# Reading the interface of a minibinder and a helix-hairpin-helix protein

The starting design is a helical minibinder of 92 residues, set against a helix-hairpin-helix domain-containing protein from Pseudomonadota.

Target sequence: TELRTRAKDALLTMEIAREEKVEEVSQDLRELEGVTPELLAKLADGGIHTRDDLADLAVDELVELSGLDEAAARALIIKAREHWFK

Starting binder: SELREMALGLRYLRRIVRDARRRGERDLRAALRLRRFFRRLAREEYGPAFILIMEASDGDVDSLTEEDERIGRRIVERIRERMERERAAAAQ

This is the structural model for those sequences.
Amino acid sequence: TELRTRAKDALLTMEIAREEKVEEVSQDLRELEGVTPELLAKLADGGIHTRDDLADLAVDELVELSGLDEAAARALIIKAREHWFK
Amino acid sequence: SELREMALGLRYLRRIVRDARRRGERDLRAALRLRRFFRRLAREEYGPAFILIMEASDGDVDSLTEEDERIGRRIVERIRERMERERAAAAQ
Repeated sequence: TELRTRAKDALLTMEIAREEKVEEVSQDLRELEGVTPELLAKLADGGIHTRDDLADLAVDELVELSGLDEAAARALIIKAREHWFK
Repeated sequence: SELREMALGLRYLRRIVRDARRRGERDLRAALRLRRFFRRLAREEYGPAFILIMEASDGDVDSLTEEDERIGRRIVERIRERMERERAAAAQ
């Protein structure tokens, strides 16, 4: 009983932490063209919470976090970086 | 120069990330956190053009000389220590 309770508490803590990561995602990242809810969850799980966080990734890092192919990952990063130049 | 050493640190970090990927998700997440911190500092200090120049030169990342690798490792360790100090200060 005590072991089951501690295991449930650990699982609940992990679930709350995951949900808090997704809720921390900034509006600028949510609004970026091509960012689906599924992708957003993967980004948040990897600690990518803002458009600048995404813009700062290298292509291979985004591929690893998201499972996007290289071309799609590159295109998304380019979009994320557009505010760097005006 | 300081800019060259920062560049070597970023190149060395790519190797660290690749090695961490082979070792497991926990190590990979830690390596990626460090790389993002380092790149953010570099962008803030030297501007986004520096990041773009580094990415354009990525084709030879695995060809670091022993001397350049030693420099890159030293800079990465310094940045890791800074990151840890900032995280510790934020927890206070």

The binder lays its second helix along an acidic stretch of the target. Binder R35 and R43 form salt bridges there, as does R21 from helix 1, while L32 and R36 pack against the surface. Helix 3 meets target R81, W84 and F85.

All structures and binding effects here are inferred by computation, not observed. Each substitution is made in the binder and compared with the parent, the best design so far.

## Design 1: A to E at position 49

Binder A49, in helix 3, has no steady target contact. Does E here do anything to predicted binding?

Result: Not really, and the parent stays. E49 packs against target F85, but a charged side chain probably gains little from an aromatic neighbor.

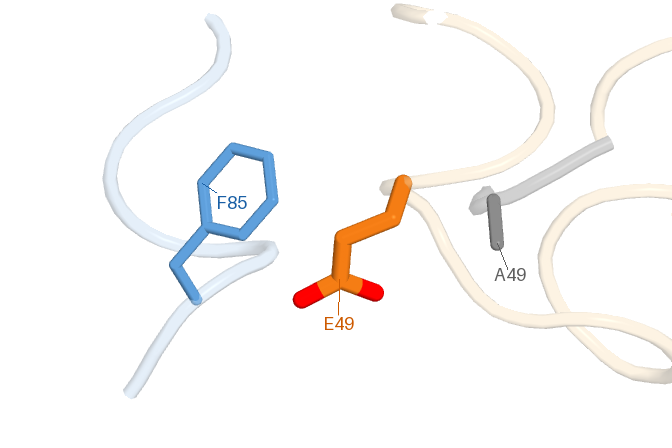
A to E at position 49 near target F85, with the old side chain gray, the new one orange and target residues blue. These views use one predicted model apiece and draw its polar contacts as dashes; the description keeps to bonds found in a majority of the models.

## Design 2: R to H at position 29

Binder R29, in helix 2, lies near the like-charged target K21. Would H be a gain or a loss for predicted binding?

Result: A loss, so the parent stays. The variant has no reliable placement. Easing repulsion might have helped, so the known contact does not explain this outcome.

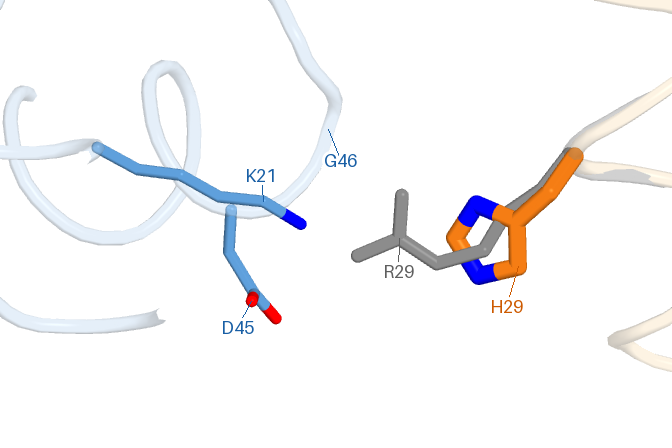
R to H at position 29, overlaid on the parent's pose, with target K21, D45 and G46.

## Design 3: R to D at position 36

Binder R36, in helix 2, rests against target I48 and L57. Is the D variant worth synthesizing for tighter binding?

Result: Probably not; predicted binding looks unchanged, and the parent stays. The variant's placement is uncertain, however, so the tie is weak evidence that D suits this site.

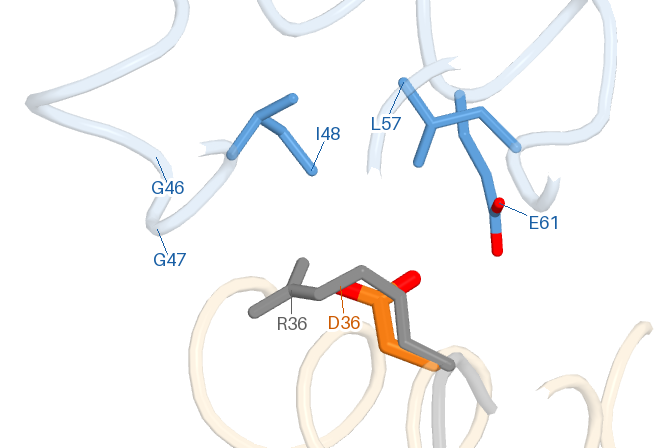
R to D at position 36, overlaid on the parent's pose, with target G47, I48 and L57.

## Design 4: R to Y at position 35

Binder R35, in helix 2, forms salt bridges with target D60 and E61. What is the expected binding outcome with Y?

Result: Likely impaired, and the parent stays. No dependable pose emerges. A rigid aromatic ring may fit poorly against this acidic patch.

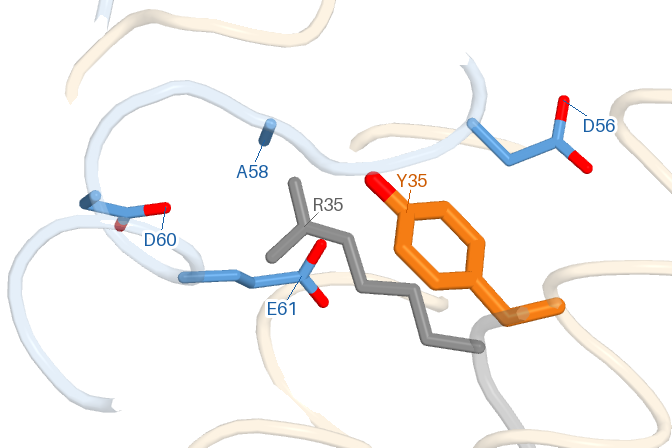
R to Y at position 35, with target D56, A58, D60 and E61.

## Design 5: L to I at position 32

Binder L32, in helix 2, packs against target E61. Does I here do anything to predicted binding?

Result: Yes, it strengthens it greatly, and this design becomes the parent. I32 still touches E61, but binder R36 gains a hydrogen bond to the target G47 backbone, a salt bridge with D53 and packing against D56. Binder R39 no longer sits near the like-charged target R81. Branching closer to the backbone may let the whole helix seat better.

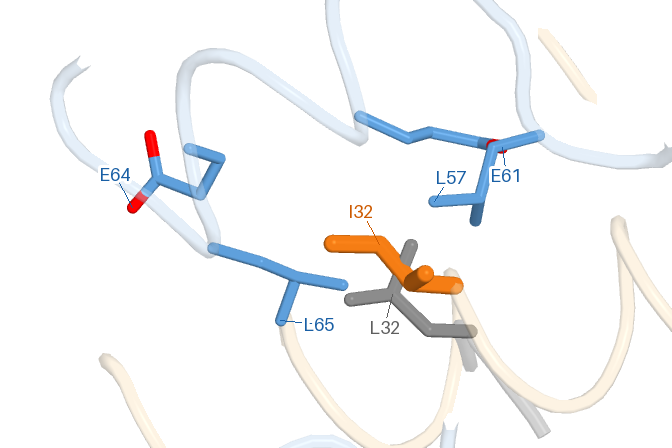
L to I at position 32, with target L57, E61, E64 and L65.

## Design 6: I to D at position 32

Binder I32 now supplies the packing against target E61. Would D be a gain or a loss for predicted binding?

Result: A large loss, so I32 stays. D32 only grazes target G46, and the binder shifts. Binder R29 and R35 lose salt bridges to target D45 and D60, and R36 loses its backbone hydrogen bond. A short acid probably both packs poorly and repels E61.

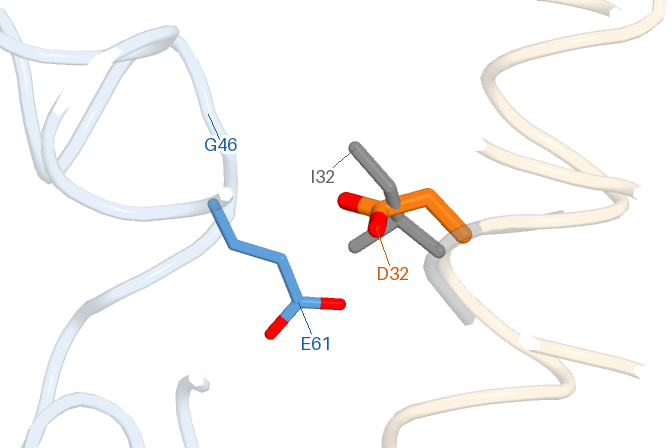
I to D at position 32, with the parent overlaid on the new pose, showing target G46 and E61.

## Design 7: R to D at position 36, with I32 present

Binder R36 now packs against target I48, D53, D56 and L57, pairs with D53 and hydrogen-bonds to the G47 backbone. Is the D variant worth synthesizing on this parent?

Result: No, it is predicted to bind far worse, and R36 stays. The binder adopts another pose, with D36 near the like-charged target D56. The same substitution ties in design 3, perhaps because R36 has fewer contacts to lose there.

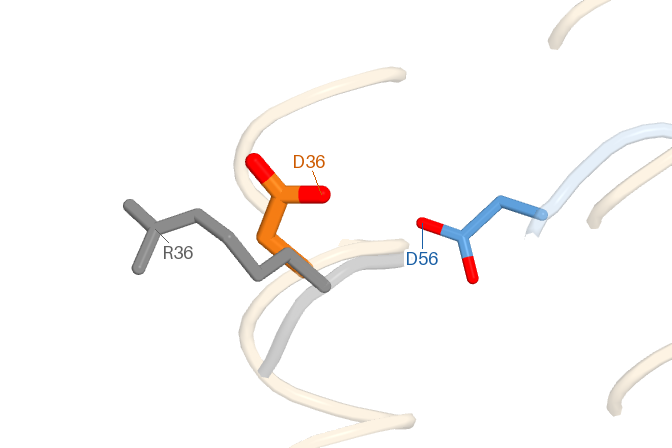
R to D at position 36, with the parent overlaid on the new pose, showing target D56.

## Design 8: R to M at position 36

Binder R36 makes both polar and packing contacts around target D53. What is the expected binding outcome with M?

Result: Likely comparable, and the parent stays. The pose shifts, and M36 keeps the packing against target I48, D53, D56 and L57 without the salt bridge or hydrogen bond. This suggests that a long, flexible side chain matters more here than positive charge.

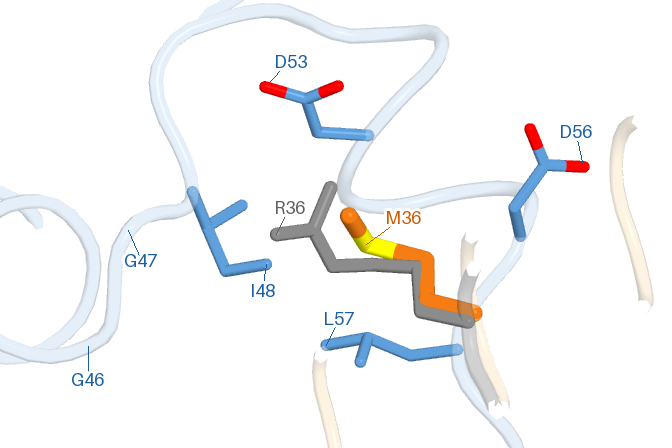
R to M at position 36, with target I48, D53, D56 and L57.

## Design 9: L to H at position 28

Binder L28, in helix 2, leans on target E64. Does H here do anything to predicted binding?

Result: Yes, it weakens it sharply, so L28 stays. The variant cannot be placed with confidence. A flat, polar ring may be unable to reproduce leucine's fit.

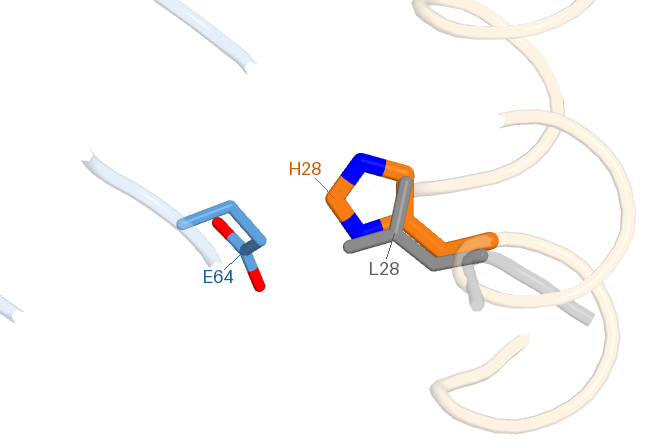
L to H at position 28, overlaid on the parent's pose, with target E64.

## Design 10: I to V at position 51

Binder I51, in helix 3, touches target W84. Would V be a gain or a loss for predicted binding?

Result: Neither one, and the parent stays. V51 still reaches W84, so the extra carbon seems dispensable. Binder R39 gains packing against target D56 but also approaches the like-charged R81.

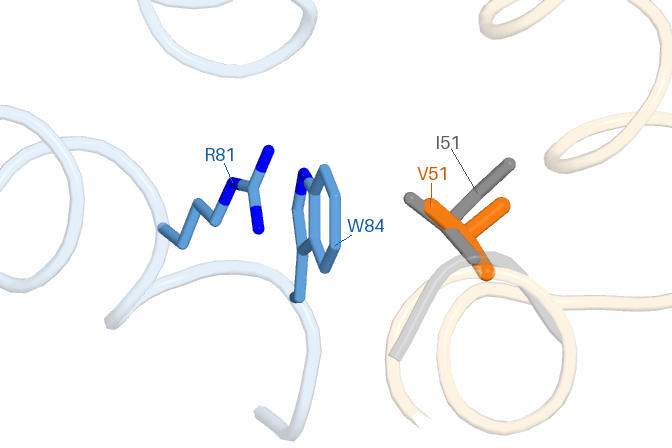
I to V at position 51, with target R81 and W84.

## Design 11: R to K at position 21

Binder R21, in helix 1, forms a salt bridge with target E64. Is the K variant worth synthesizing for tighter binding?

Result: Yes, predicted binding improves, and this design becomes the parent. Binder K21 keeps the salt bridge and also packs against E64. The slimmer lysine may settle closer while supplying the same charge.

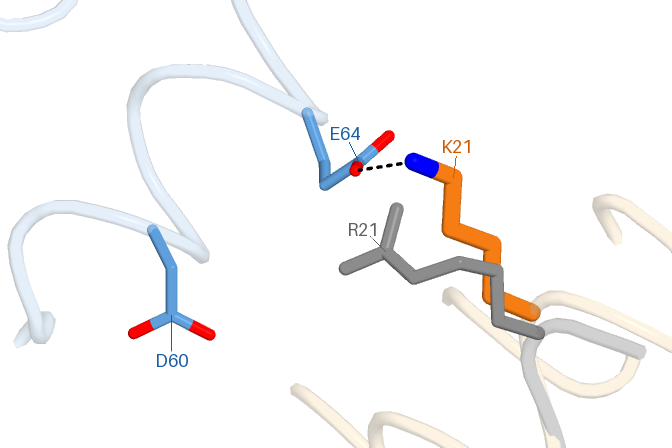
R to K at position 21, with target D60 and E64.

## Design 12: R to V at position 43

Binder R43, in helix 2, pairs with target D56 and lies against W84. What is the expected binding outcome with V?

Result: Likely much impaired, so R43 stays. The variant has no trustworthy pose. Short, uncharged valine cannot form the salt bridge and probably falls short of the tryptophan too.

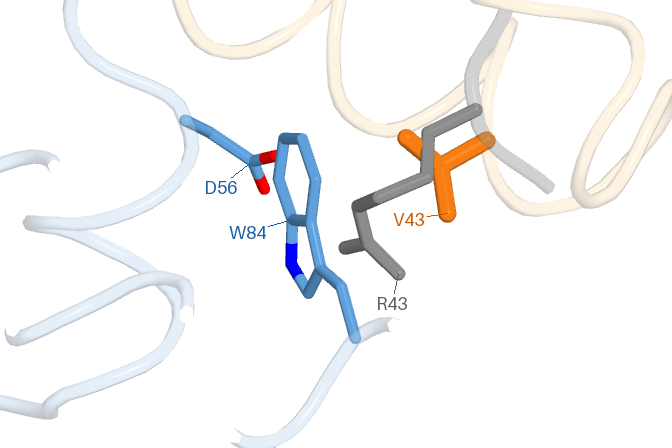
R to V at position 43, overlaid on the parent's pose, with target D56 and W84.

## Design 13: L to I at position 28

Binder L28 packs against target E64, as binder K21 now does. Does I at 28 do anything to predicted binding?

Result: Yes, it weakens it, and L28 stays. Binder I28 and I32 both touch E64, but binder K21 loses its contacts there, and R29 loses a hydrogen bond to the target D45 backbone. As with histidine, a changed shape seems to unsettle this region.

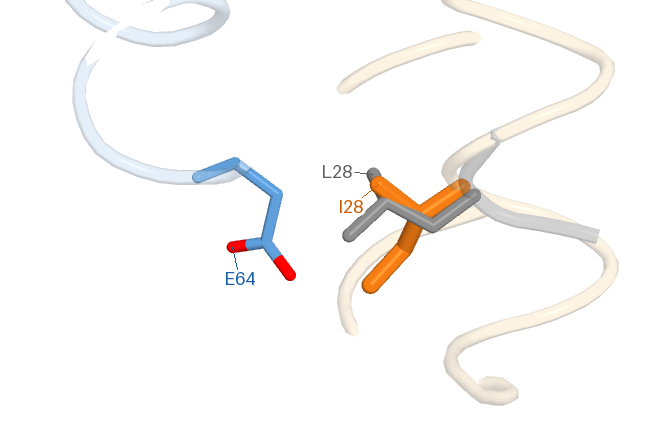
L to I at position 28, with target E64.

## Design 14: R to G at position 35

Binder R35 bridges to target D60 and E61 and packs against E61. Would G be a gain or a loss for predicted binding?

Result: A gain, and this design becomes the parent. G35 only brushes target D56 and E61. Binder V17 now packs against E61, while R36 loses its packing against D56. Removing bulk may allow a closer approach that outweighs the salt bridges, which also fits the loss with tyrosine.

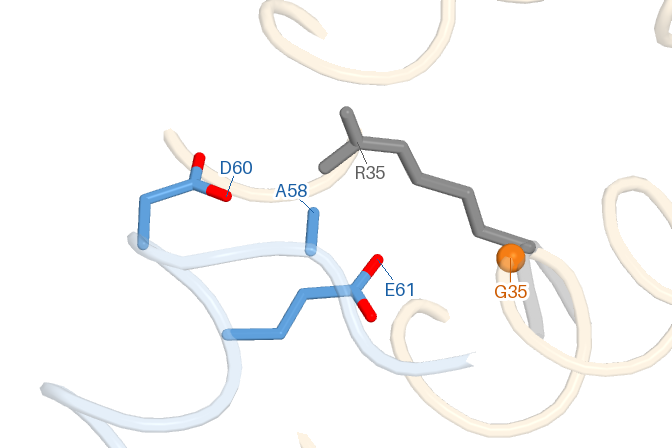
R to G at position 35, with target A58, D60 and E61.

## Design 15: E to N at position 55

Binder E55, in helix 3, forms a salt bridge with target R81. Is the N variant worth synthesizing for tighter binding?

Result: No, it is predicted to bind far worse, and E55 stays. Its position on the target is uncertain. Shorter, neutral asparagine gives up a charge pair that probably anchors helix 3.

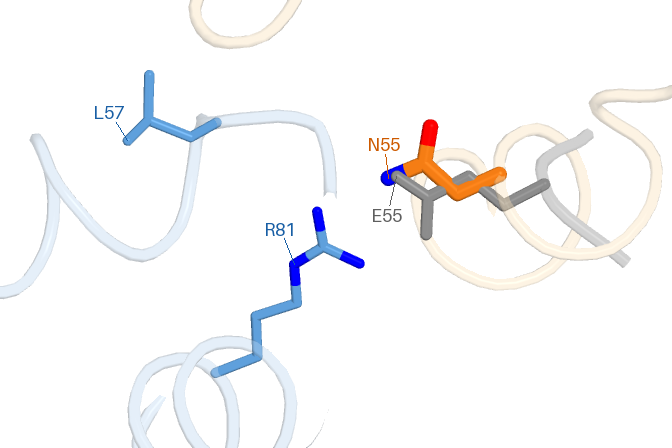
E to N at position 55, overlaid on the parent's pose, with target L57 and R81.

## Design 16: R to E at position 87

Binder R87, in helix 4, makes no lasting target contact. What is the expected binding outcome with E?

Result: Likely comparable, and the parent stays. E87 makes no lasting contact either, so the charge reversal is probably too remote to matter.

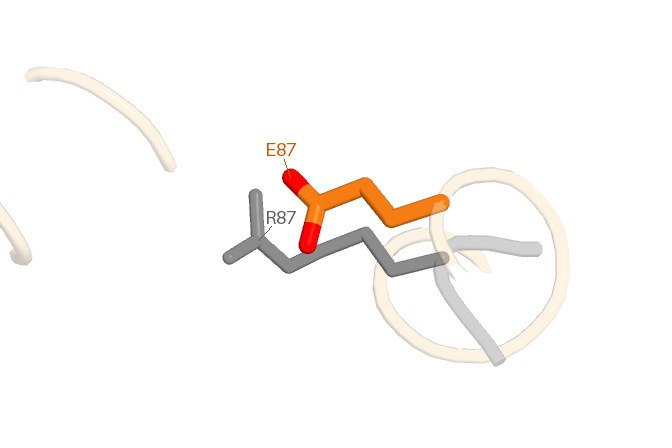
R to E at position 87, with no target residue near enough to draw.

## The best design

Design 14 is best overall, carrying L to I at position 32, R to K at position 21 and R to G at position 35. It is predicted to bind far better than the start, with a confidently modelled interface.

Final binder: SELREMALGLRYLRRIVRDAKRRGERDLRAAIRLGRFFRRLAREEYGPAFILIMEASDGDVDSLTEEDERIGRRIVERIRERMERERAAAAQ

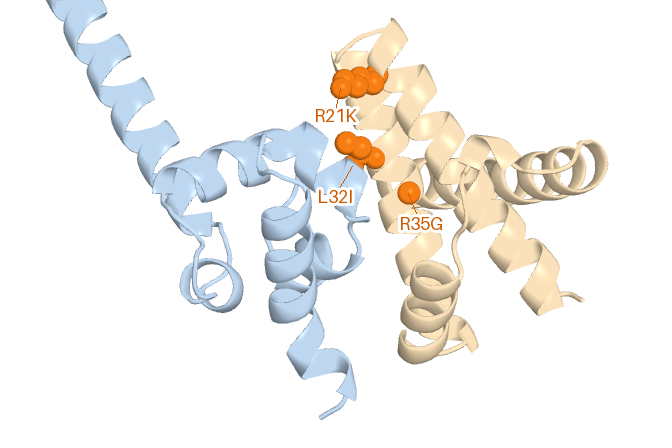
The final complex, with the target pale blue, the binder pale orange and the substituted side chains as orange spheres.

## What this target wants

The predictions favor precise aliphatic packing along the target's E61, E64 and L65, with isoleucine at binder position 32 and leucine at 28. These two similar residues are not interchangeable at either site. Position 35 does best with glycine, apparently because room is worth more there than salt bridges.

They also favor well-placed charges: binder K21 for target E64, R43 for D56 and W84, and E55 for R81. Binder R29 is worth keeping, and R39 pairs with target E61 in the final model. Position 36 suits a long side chain, arginine or methionine, against target I48 and L57. Binder P48, L52 and either I or V at 51 cover target W84 and F85.

The predictions argue against aspartate at binder position 32 or, with I32 present, at 36, against histidine at 28 or 29, against tyrosine at 35, and against short, neutral replacements at 43 or 55.